Mutations in a minibinder against an ABC transporter amino acid-binding protein

The target is the amino acid-binding protein of an amino acid ABC transporter.

Target sequence: MMQLYRALPILLSVGLFGCGNSPTQESASTAGTSATENKDSFVSKLPDTAPVIKVATTGTMPPFSFQDDYGNMQGIDIDSIRAIGEEQGFKVEFYKETWQNMFDSVESGSRDLAISGISYKDDRAAKYGLSNSYFFNPSAVMYAKSNLNINGLGDLKGLHVAGMDGTKQVDQVKETGGYSELSTTVTTFLLFEDLVQGKVDAIVQDLPLLQYTAANHPDHKVVIVPYEDENNPSAQQVILMAKGNTKLINQVNEGIAKLKNEGTFKEIEGRWLGGNTSSETSTSETTTKQLS

Starting binder sequence: MNLLEVRDELKEIVENAKKFNIEELRKYLAEVKEVLRILLELGPEGAIVEDPPFTPPYVVFLTRDTINYLEDVLMEKEEEERKKQ

Computed backbone of the complex, before any changes:
Amino acid sequence: MMQLYRALPILLSVGLFGCGNSPTQESASTAGTSATENKDSFVSKLPDTAPVIKVATTGTMPPFSFQDDYGNMQGIDIDSIRAIGEEQGFKVEFYKETWQNMFDSVESGSRDLAISGISYKDDRAAKYGLSNSYFFNPSAVMYAKSNLNINGLGDLKGLHVAGMDGTKQVDQVKETGGYSELSTTVTTFLLFEDLVQGKVDAIVQDLPLLQYTAANHPDHKVVIVPYEDENNPSAQQVILMAKGNTKLINQVNEGIAKLKNEGTFKEIEGRWLGGNTSSETSTSETTTKQLS
Amino acid sequence: MNLLEVRDELKEIVENAKKFNIEELRKYLAEVKEVLRILLELGPEGAIVEDPPFTPPYVVFLTRDTINYLEDVLMEKEEEERKKQ
């Protein structure tokens, strides 16, 4: 019989003496309901009669689509689709879906569109209606050791590299070769942990995930080097709709074009990835090379 | 409380999450959410300071990362069970 590894509930002992209040189980419902106090600062400027678009998203992918501590949706993708809707005259309503069901729900019509860090792929373009790109999401390598000088995947000779299993970055490292070891883990924070503990020499992931992680760990000096450029289709993030929904596709694309010209997506990027000037208290020497 | 022990426990939970059944996932998710609540009530000045990189903000982000992953795994298992009837 497979021994189920039983992690003991040691975490409960962390707070048993913490306060005079009983631990109160809060509502954990996130599907289709707001079960917490409304701390969401977003207020639509549209009239109450504006149409509502049902948005499928995973809600578990910071910094793109995730929940705050009160269960409100937030992230680059949440801010982006809200901004498109305000520009184009529709309100949005978010629905948490698994990755698989997010695509299925758009195909079935139970949701109108999906936005959740979705990269352009040719097979997705054949099956769905994809928006124009609203966000540049290249692959990158991160390292921390001052004796290393990594400028791309060609500089991994003899190094222990880590990535997330099943990602394009792991495949890209395998195809390039030259490393001494390639290991995998299941979250970006575990990748970052292995890097800063010195267990691995370099990690590979989406640039925004690495930037978000570094911005939230200010006591670590890291270098992030993107290795894909704007001509790589897999580095383009898109909104997924039903292929025949030409009216919505055109509306979304018009919103994207206007918001790009106004600098709105760059403002959203800065909000989540640490481009704000008030973040100088971070000790991170994150060096991100521009690819355009 | 020892933030290194919290980190090690959270890492172990994440690494084994796909092996847990739905009831175990709900239990761990509730426990990790309680850890987050306690960390936030203590605040950055009130938290136990460990060696870098194990500052209170670091452990908060690791805890949030664990919650996100457990929710993702739980949602996938609930969907699989619903499809089986």
């Amino acid at each position: 019989m497979m021994q189920l590894y039983r992690a003991l509930p040691i975490l409960l002992s962390v707070g048993l003496f913490g306060c005079g209040n009983s631990p109160t189980q809060e509502s954990a419902s996130t599907a289709g309901t707001s079960a917490t106090e409304n701390k969401d600062s977003f207020v639509s400027k549209l009239p109450d009669t504006a149409p509502v678009i049902k948005v499928a998203t995973t809600g578990t992918m910071p910094p793109f689509s995730f929940q705050d501590d009160y269960g409100n949706m937030q992230g680059i993708d949440i801010d982006s689709i809200r901004a498109i809707g305000e520009e184009q005259g529709f309100k949005v309503e978010f629905y948490k879906e698994t990755w698989q069901n997010m695509f299925d729900s758009v195909e079935s019509g139970s949701r109108d569109l999906a936005i959740s860090g979705i990269s352009y792929k040719d097979d997705r373009a054949a099956k769905y209606g994809l928006s124009n790109s609203y966000f540049f999401n290249p692959s990158a390598v991160m390292y921390a050791k001052s004796n290393l000088n990594i400028n791309g995947l060609g500089d991994l000779k003899g190094l222990h590299v880590a990535g997330m299993d099943g990602t394009k970055q792991v495949d890209q490292v395998k195809e390039t070769g030259g490393y001494s070891e390639l290991s995998t883990t299941v979250t970006t924070f575990l990748l970052f942990e292995d890097l800063v503990q010195g267990k691995v020499d370099a990690i590979v992931q989406d640039l925004p995930l690495l930037q978000y992680t570094a911005a939230n760990h200010p006591d670590h000096k890291v270098v992030i080097v993107p290795y894909e450029d704007e001509n790589n289709p897999s580095a383009q993030q898109v909104i997924l709709m039903a292929k025949g929904n030409t009216k919505l596709i055109n509306q979304v694309n018009e919103g994207i074009a206007k918001l790009k010209n106004e600098g709105t997506f760059k403002e959203i990027e800065g909000r989540w990835l640490g481009g704000n000037t008030s973040s100088e208290t971070s000790t991170s020497e994150t060096t991100t090379k521009q690819l355009s | 409380m020892n933030l290194l022990e919290v980190r090690d426990e959270l890492k172990e939970i994440v690494e084994n999450a796909k092996k847990f059944n739905i009831e175990e996932l709900r239990k761990y998710l509730a426990e990790v959410k309680e850890v987050l609540r306690i960390l936030l009530e203590l605040g950055p000045e009130g938290a136990i300071v460990e060696d870098p990189p194990f500052t209170p903000p670091y452990v908060v982000f690791l805890t949030r990362d664990t919650i996100n992953y457990l929710e993702d795994v739980l949602m996938e298992k609930e969907e699989e069970e619903r499809k089986k009837q």

All structures and binding effects described here are computational predictions, not measurements.

Should the binder mutations L10R and E41V, made together, be avoided?

Prediction: Yes, binding drops sharply relative to the starting design, which remains the reference, meaning the best design so far. Neither L10 in the binder's first helix nor E41 in its second has a steady target contact, yet the mutant cannot be placed reliably on the target. Arginine in place of leucine may disrupt the binder's own packing, but the two mutations are not tested separately.

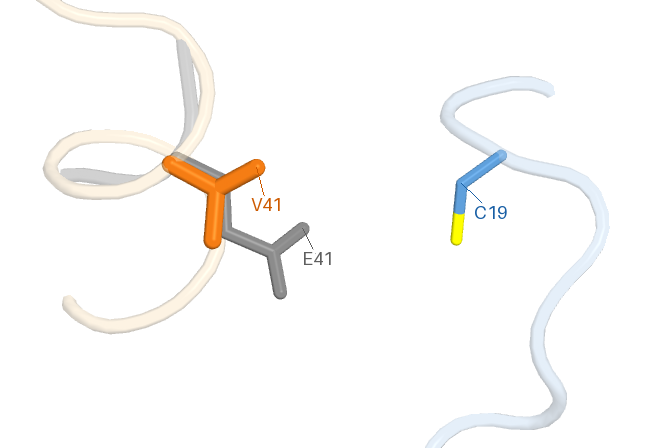
E41V near target C19, with the mutant laid onto the reference pose, the old side chain in gray, the new one in orange and the target in blue. Only one of the repeated predictions is pictured each time, with dashes for its possible hydrogen bonds; the description keeps to bonds found in a majority of the models.

Which label fits L62F with D65T: beneficial, detrimental or neutral?

Prediction: Beneficial. Both positions lie in the binder's third helix. L62 only grazes target F189, whereas the larger F62 packs against both F189 and L190, plausibly covering this hydrophobic patch better. Binder D65 hydrogen-bonds to target T187 and rests on F189, while T65 merely brushes F189. Both mutations enter the reference.

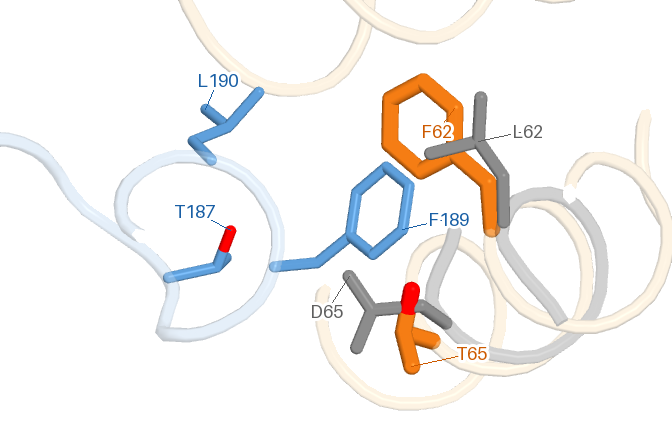
L62F and D65T with target T187, F189 and L190.

Is the T65D mutant worth synthesizing if the goal is tighter binding?

Prediction: No, it probably binds worse. The pose shifts, and the restored aspartate lies more closely against target F189 than threonine does, without recovering the hydrogen bond to T187. A charge beside a hydrophobic ring may be costly to strip of water. This reversal suggests that T65 contributes in its own right when F62 is present, and it stays.

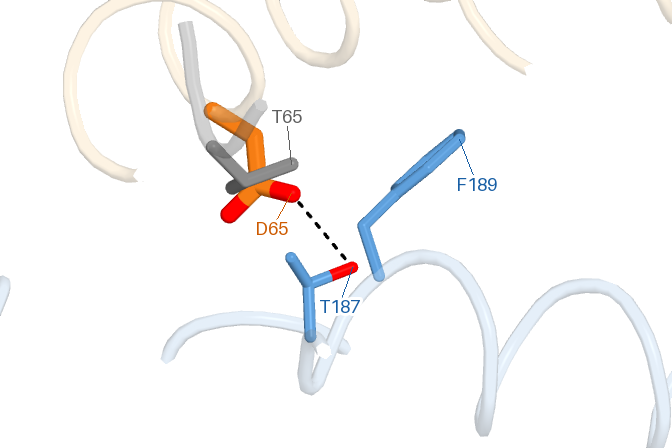
T65D with target T187 and F189.

Is the effect of F62I on interface affinity enhancing, neutral or detrimental?

Prediction: Detrimental. Isoleucine keeps the contact with target F189 but loses L190. Nearby, binder Y58 and F61 both lose target F189, and F61 also loses H217. New contacts from binder I13 to target L8 and binder V14 to target T187 apparently do not compensate. The F62 ring seems to support a whole aromatic cluster, and it is retained.

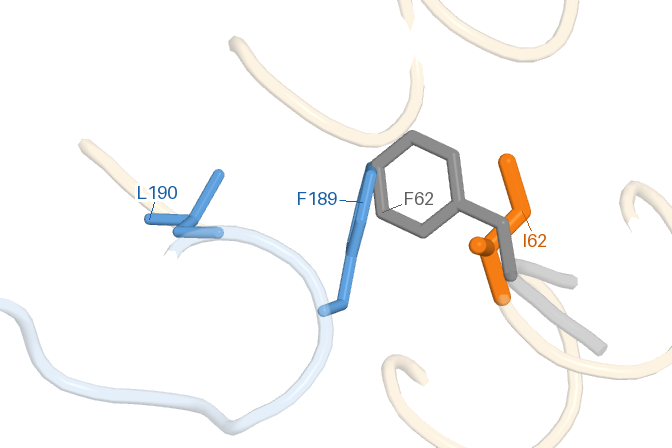
F62I with target F189 and L190.

What would you expect Y58H to do to the strength of binding, if anything?

Prediction: Probably nothing. Histidine at this third-helix position preserves tyrosine's packing against target F189 and its hydrogen bond to E193, which may be what matters most. It exchanges packing on target H217 for packing on E193. The pose shifts and binder M1, V14 and V35 lose contacts, at no evident cost. The reference keeps Y58.

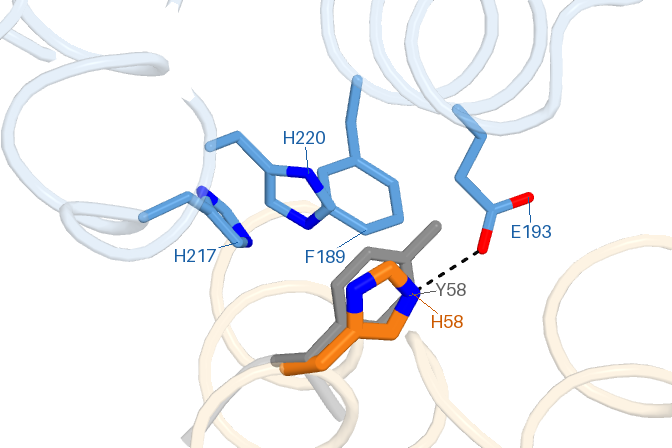
Y58H with target F189, E193, H217 and H220.

Should the combination of N16K and E41K be avoided?

Prediction: Yes, binding falls steeply. Neither N16 in the binder's first helix nor E41 in its second touches the target consistently in the reference, and the mutant has no dependable bound pose. The pair makes the binder more positive, but the contacts do not explain the loss. Neither mutation is kept.

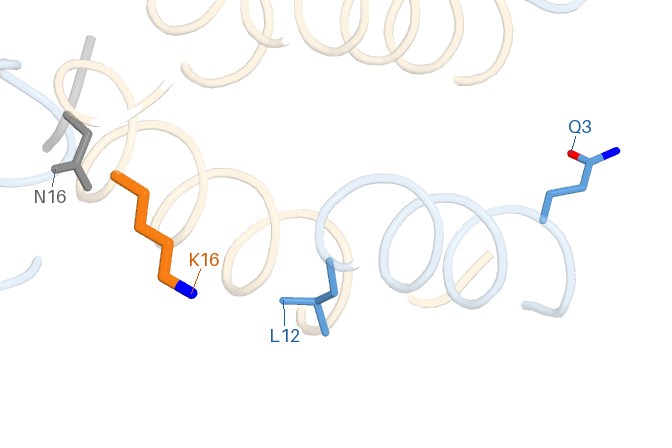
N16K with target Q3 and L12.

Would you label R64Y beneficial, detrimental or neutral?

Prediction: Strongly detrimental. R64, in the binder's third helix, forms a salt bridge with target D69. Tyrosine cannot supply that positive charge, and no convincing complex emerges with it. Since this is the only mutation, the charge pair is likely an important anchor. R64 stays.

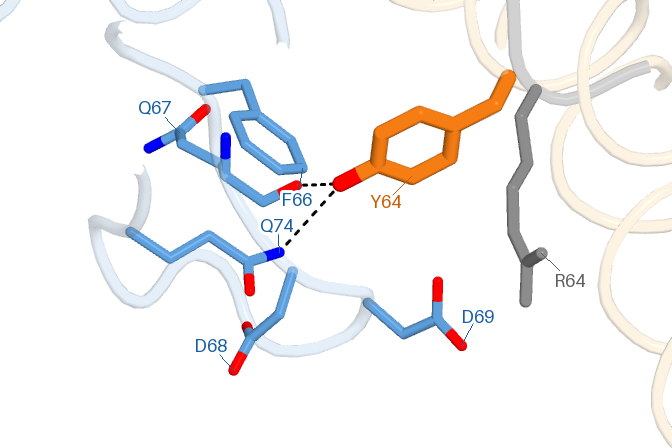
R64Y with target F66, Q67, D68, D69 and Q74.

For tighter binding, is E31M worth making?

Prediction: Probably not; binding looks unchanged. E31, in the binder's second helix, lies against target L8, and methionine reaches both L8 and L11. A nonpolar side chain suits these leucines chemically, but the added contact brings no clear gain, so E31 remains.

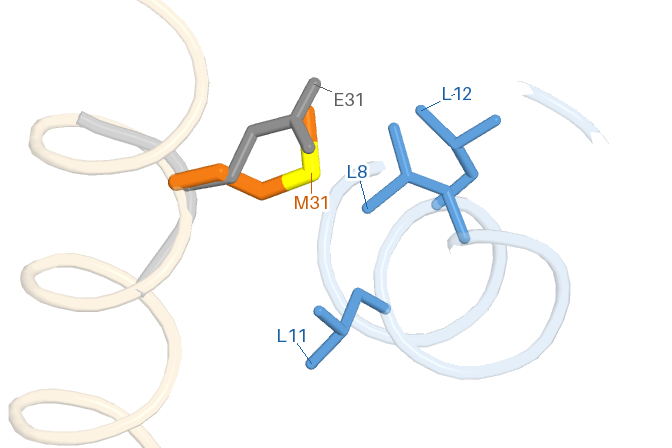
E31M with target L8, L11 and L12.

How would you classify the effect of I38M on affinity: enhancing, neutral or detrimental?

Prediction: Neutral. I38, in the binder's second helix, rests on target V14, while methionine finds no steady partner. Binder M1 also loses target V14, and binder E9 gains target L8 and P9. Contacts with this N-terminal stretch of the target appear to be exchangeable. The reference is unchanged.

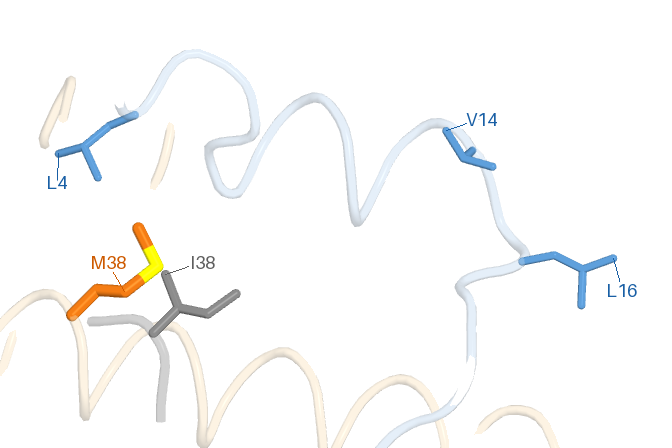
I38M with target L4, V14 and L16.

What, if anything, is F20L likely to do to binding?

Prediction: Probably nothing. Neither phenylalanine nor leucine at this binder loop position holds a steady contact with the target. The pose shifts and binder I38 parts from target V14, again suggesting that this contact is dispensable. F20 is kept.

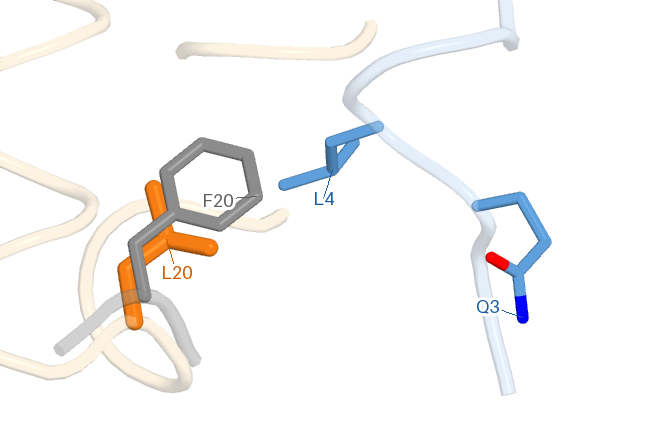
F20L with target Q3 and L4.

Should N16T together with L40G be avoided?

Prediction: Yes, binding is far weaker. Binder N16 has no steady target contact and L40 only skims target D69, yet the mutant's placement becomes uncertain. Glycine removes a hydrophobic side chain and favors helices poorly, so it may destabilize the second helix, although a role for N16T cannot be excluded. The reference stands.

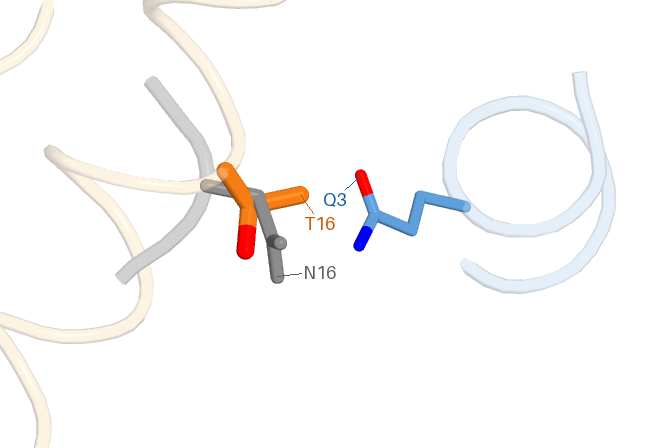
N16T near target Q3, with the mutant laid onto the reference pose.

Which label suits P53L: beneficial, detrimental or neutral?

Prediction: Beneficial. Proline in this binder loop scarcely reaches target H220, whereas leucine packs against V196, Q197 and H220. The longer nonpolar side chain probably extends the interface beside the aromatic cluster. The gain comes even though binder M1 and I38 lose target V14 and binder V35 loses target L11. P53L joins the reference.

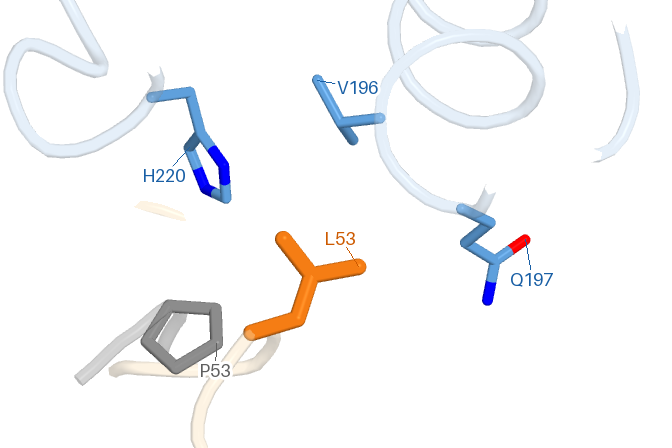
P53L with target V196, Q197 and H220.

Is the R7H mutant worth synthesizing for tighter binding?

Prediction: Yes, likely worth it. R7, in the binder's first helix, forms a salt bridge with target E193 but also sits near the positive target K199. Histidine, mostly uncharged, hydrogen-bonds to E193 and packs against it, plausibly keeping the partner while easing repulsion. The pose also shifts: binder M1, N16 and E31 gain target V14, L4 and L11 respectively, while binder V14 loses target L190. R7H is carried forward.

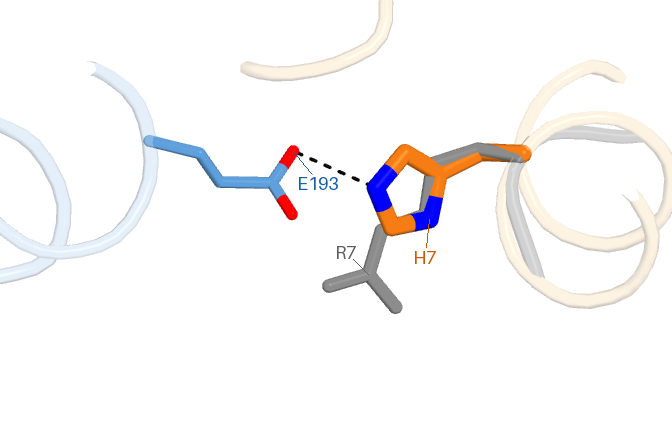
R7H with target E193, the previous binder laid onto the new pose.

Is the joint effect of E24F and M75N on affinity enhancing, neutral or detrimental?

Prediction: Detrimental. M75, in the binder's third helix, lies across target K96, E97 and T98, while the shorter, polar asparagine only grazes T60 and T98. In the second helix, F24 gains target Y5 where E24 has no steady partner. The pose shifts and binder I38 loses target V14. Lost methionine packing is a plausible cause, though neither mutation is isolated. Both are discarded.

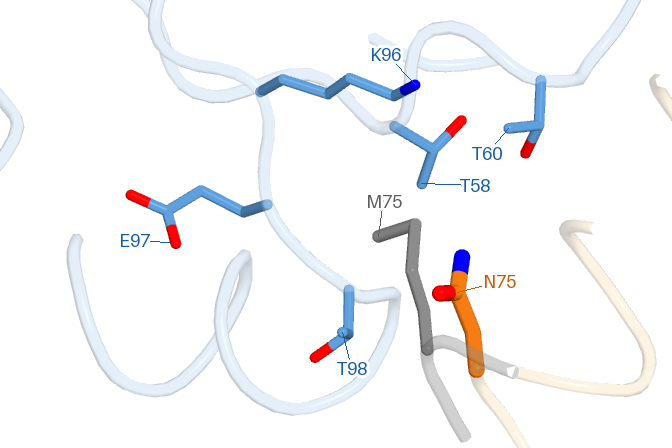
M75N with target T58, T60, K96, E97 and T98.

What would you expect K27M with L40S to do to binding strength?

Prediction: Probably nothing. In the binder's second helix, M27 brushes target L8 where K27 has no steady contact, and S40 gives up leucine's faint touch on target D69. As the pose shifts, binder N68 gains target T60, while binder M1, N16 and F20 lose contacts near the target's N-terminus. Leucine thus seems unnecessary at position 40, at least in this pairing. Neither mutation is adopted.

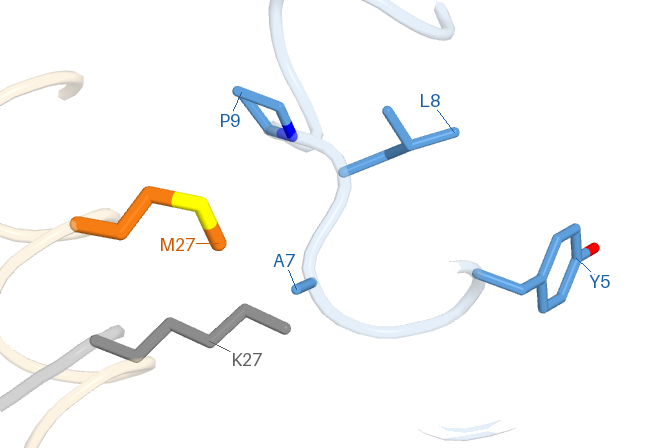
K27M with target Y5, A7, L8 and P9.

Should F62M combined with E79D be avoided?

Prediction: Yes, binding drops. Methionine keeps target F189 but loses L190, and binder Y58 and F61 lose F189 as the pose shifts. Binder N16 also loses target L4. Further along the third helix, D79 keeps glutamate's contact with target T98 and adds a hydrogen bond to N101, while binder L53 gains target H217 and T65 settles against target F189. The resemblance to F62I points to the missing ring, although E79D is not tested alone. The reference is unchanged.

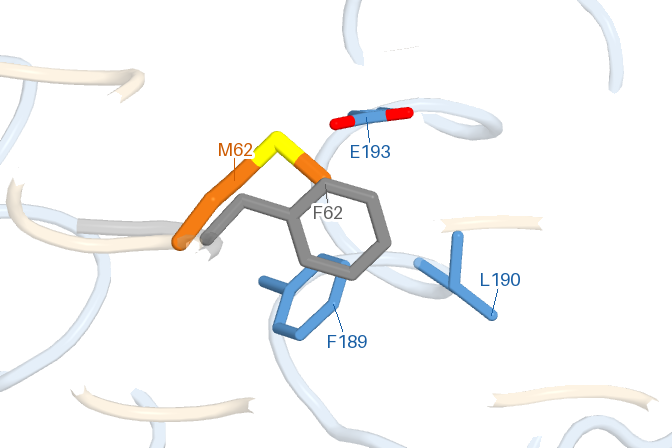
F62M with target F189, L190 and E193.

With H7 and L53 now in the binder, is Y58H beneficial, detrimental or neutral?

Prediction: Neutral. Histidine retains the packing against target F189 and E193 and the hydrogen bond to E193. It loses target H217, and binder N16 loses target L4, without clear consequence. Either polar aromatic ring seems to serve, and Y58 stays.

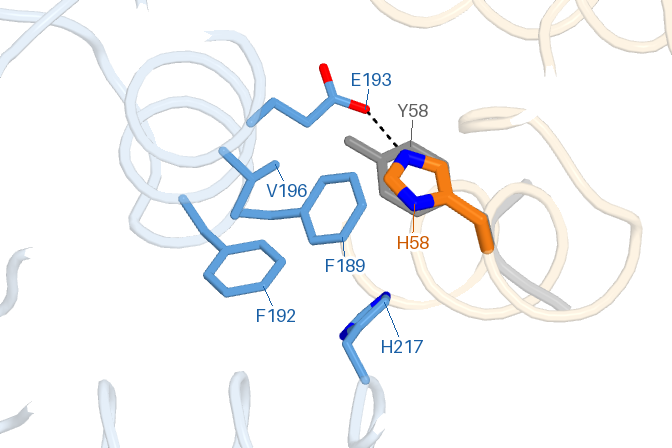
Y58H with target F189, F192, E193, V196 and H217.

The best design overall carries R7H, P53L, L62F and D65T. It is predicted to bind far better than the starting design, with a confidently modelled interface.

Final binder sequence: MNLLEVHDELKEIVENAKKFNIEELRKYLAEVKEVLRILLELGPEGAIVEDPLFTPPYVVFFTRTTINYLEDVLMEKEEEERKKQ

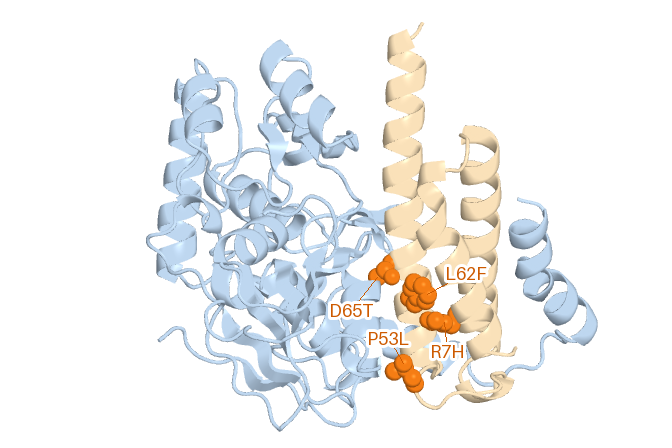
The final complex, with the target in pale blue, the binder in pale orange and the side chains that differ from the start as orange spheres.

The predictions favor an aromatic cluster on the binder's third helix, gathered around target F189. Position 62 does best with phenylalanine, which also reaches target L190. Binder F61 extends the cluster toward target Y212 and H217, and position 58 accepts tyrosine or histidine, each hydrogen-bonding to target E193. Around this core, the predictions prefer threonine to aspartate at 65, leucine to proline at 53 against target V196 and Q197, and histidine to arginine at 7 near target E193 and K199.

They also favor keeping binder R64 paired with target D69 and, less certainly, M75 across target K96 to T98. The salt bridge from binder E71 to target K96 and the hydrogen bond from binder D72 to target T60 appear in both the starting and final designs but are untested. Contacts with the target's N-terminal helix come and go with little apparent effect on predicted binding.

The predictions argue against removing the ring at binder position 62 or the charge at 64. They also strongly disfavor L10R with E41V, N16K with E41K, and N16T with L40G, so positions with little target contact cannot be assumed free to change.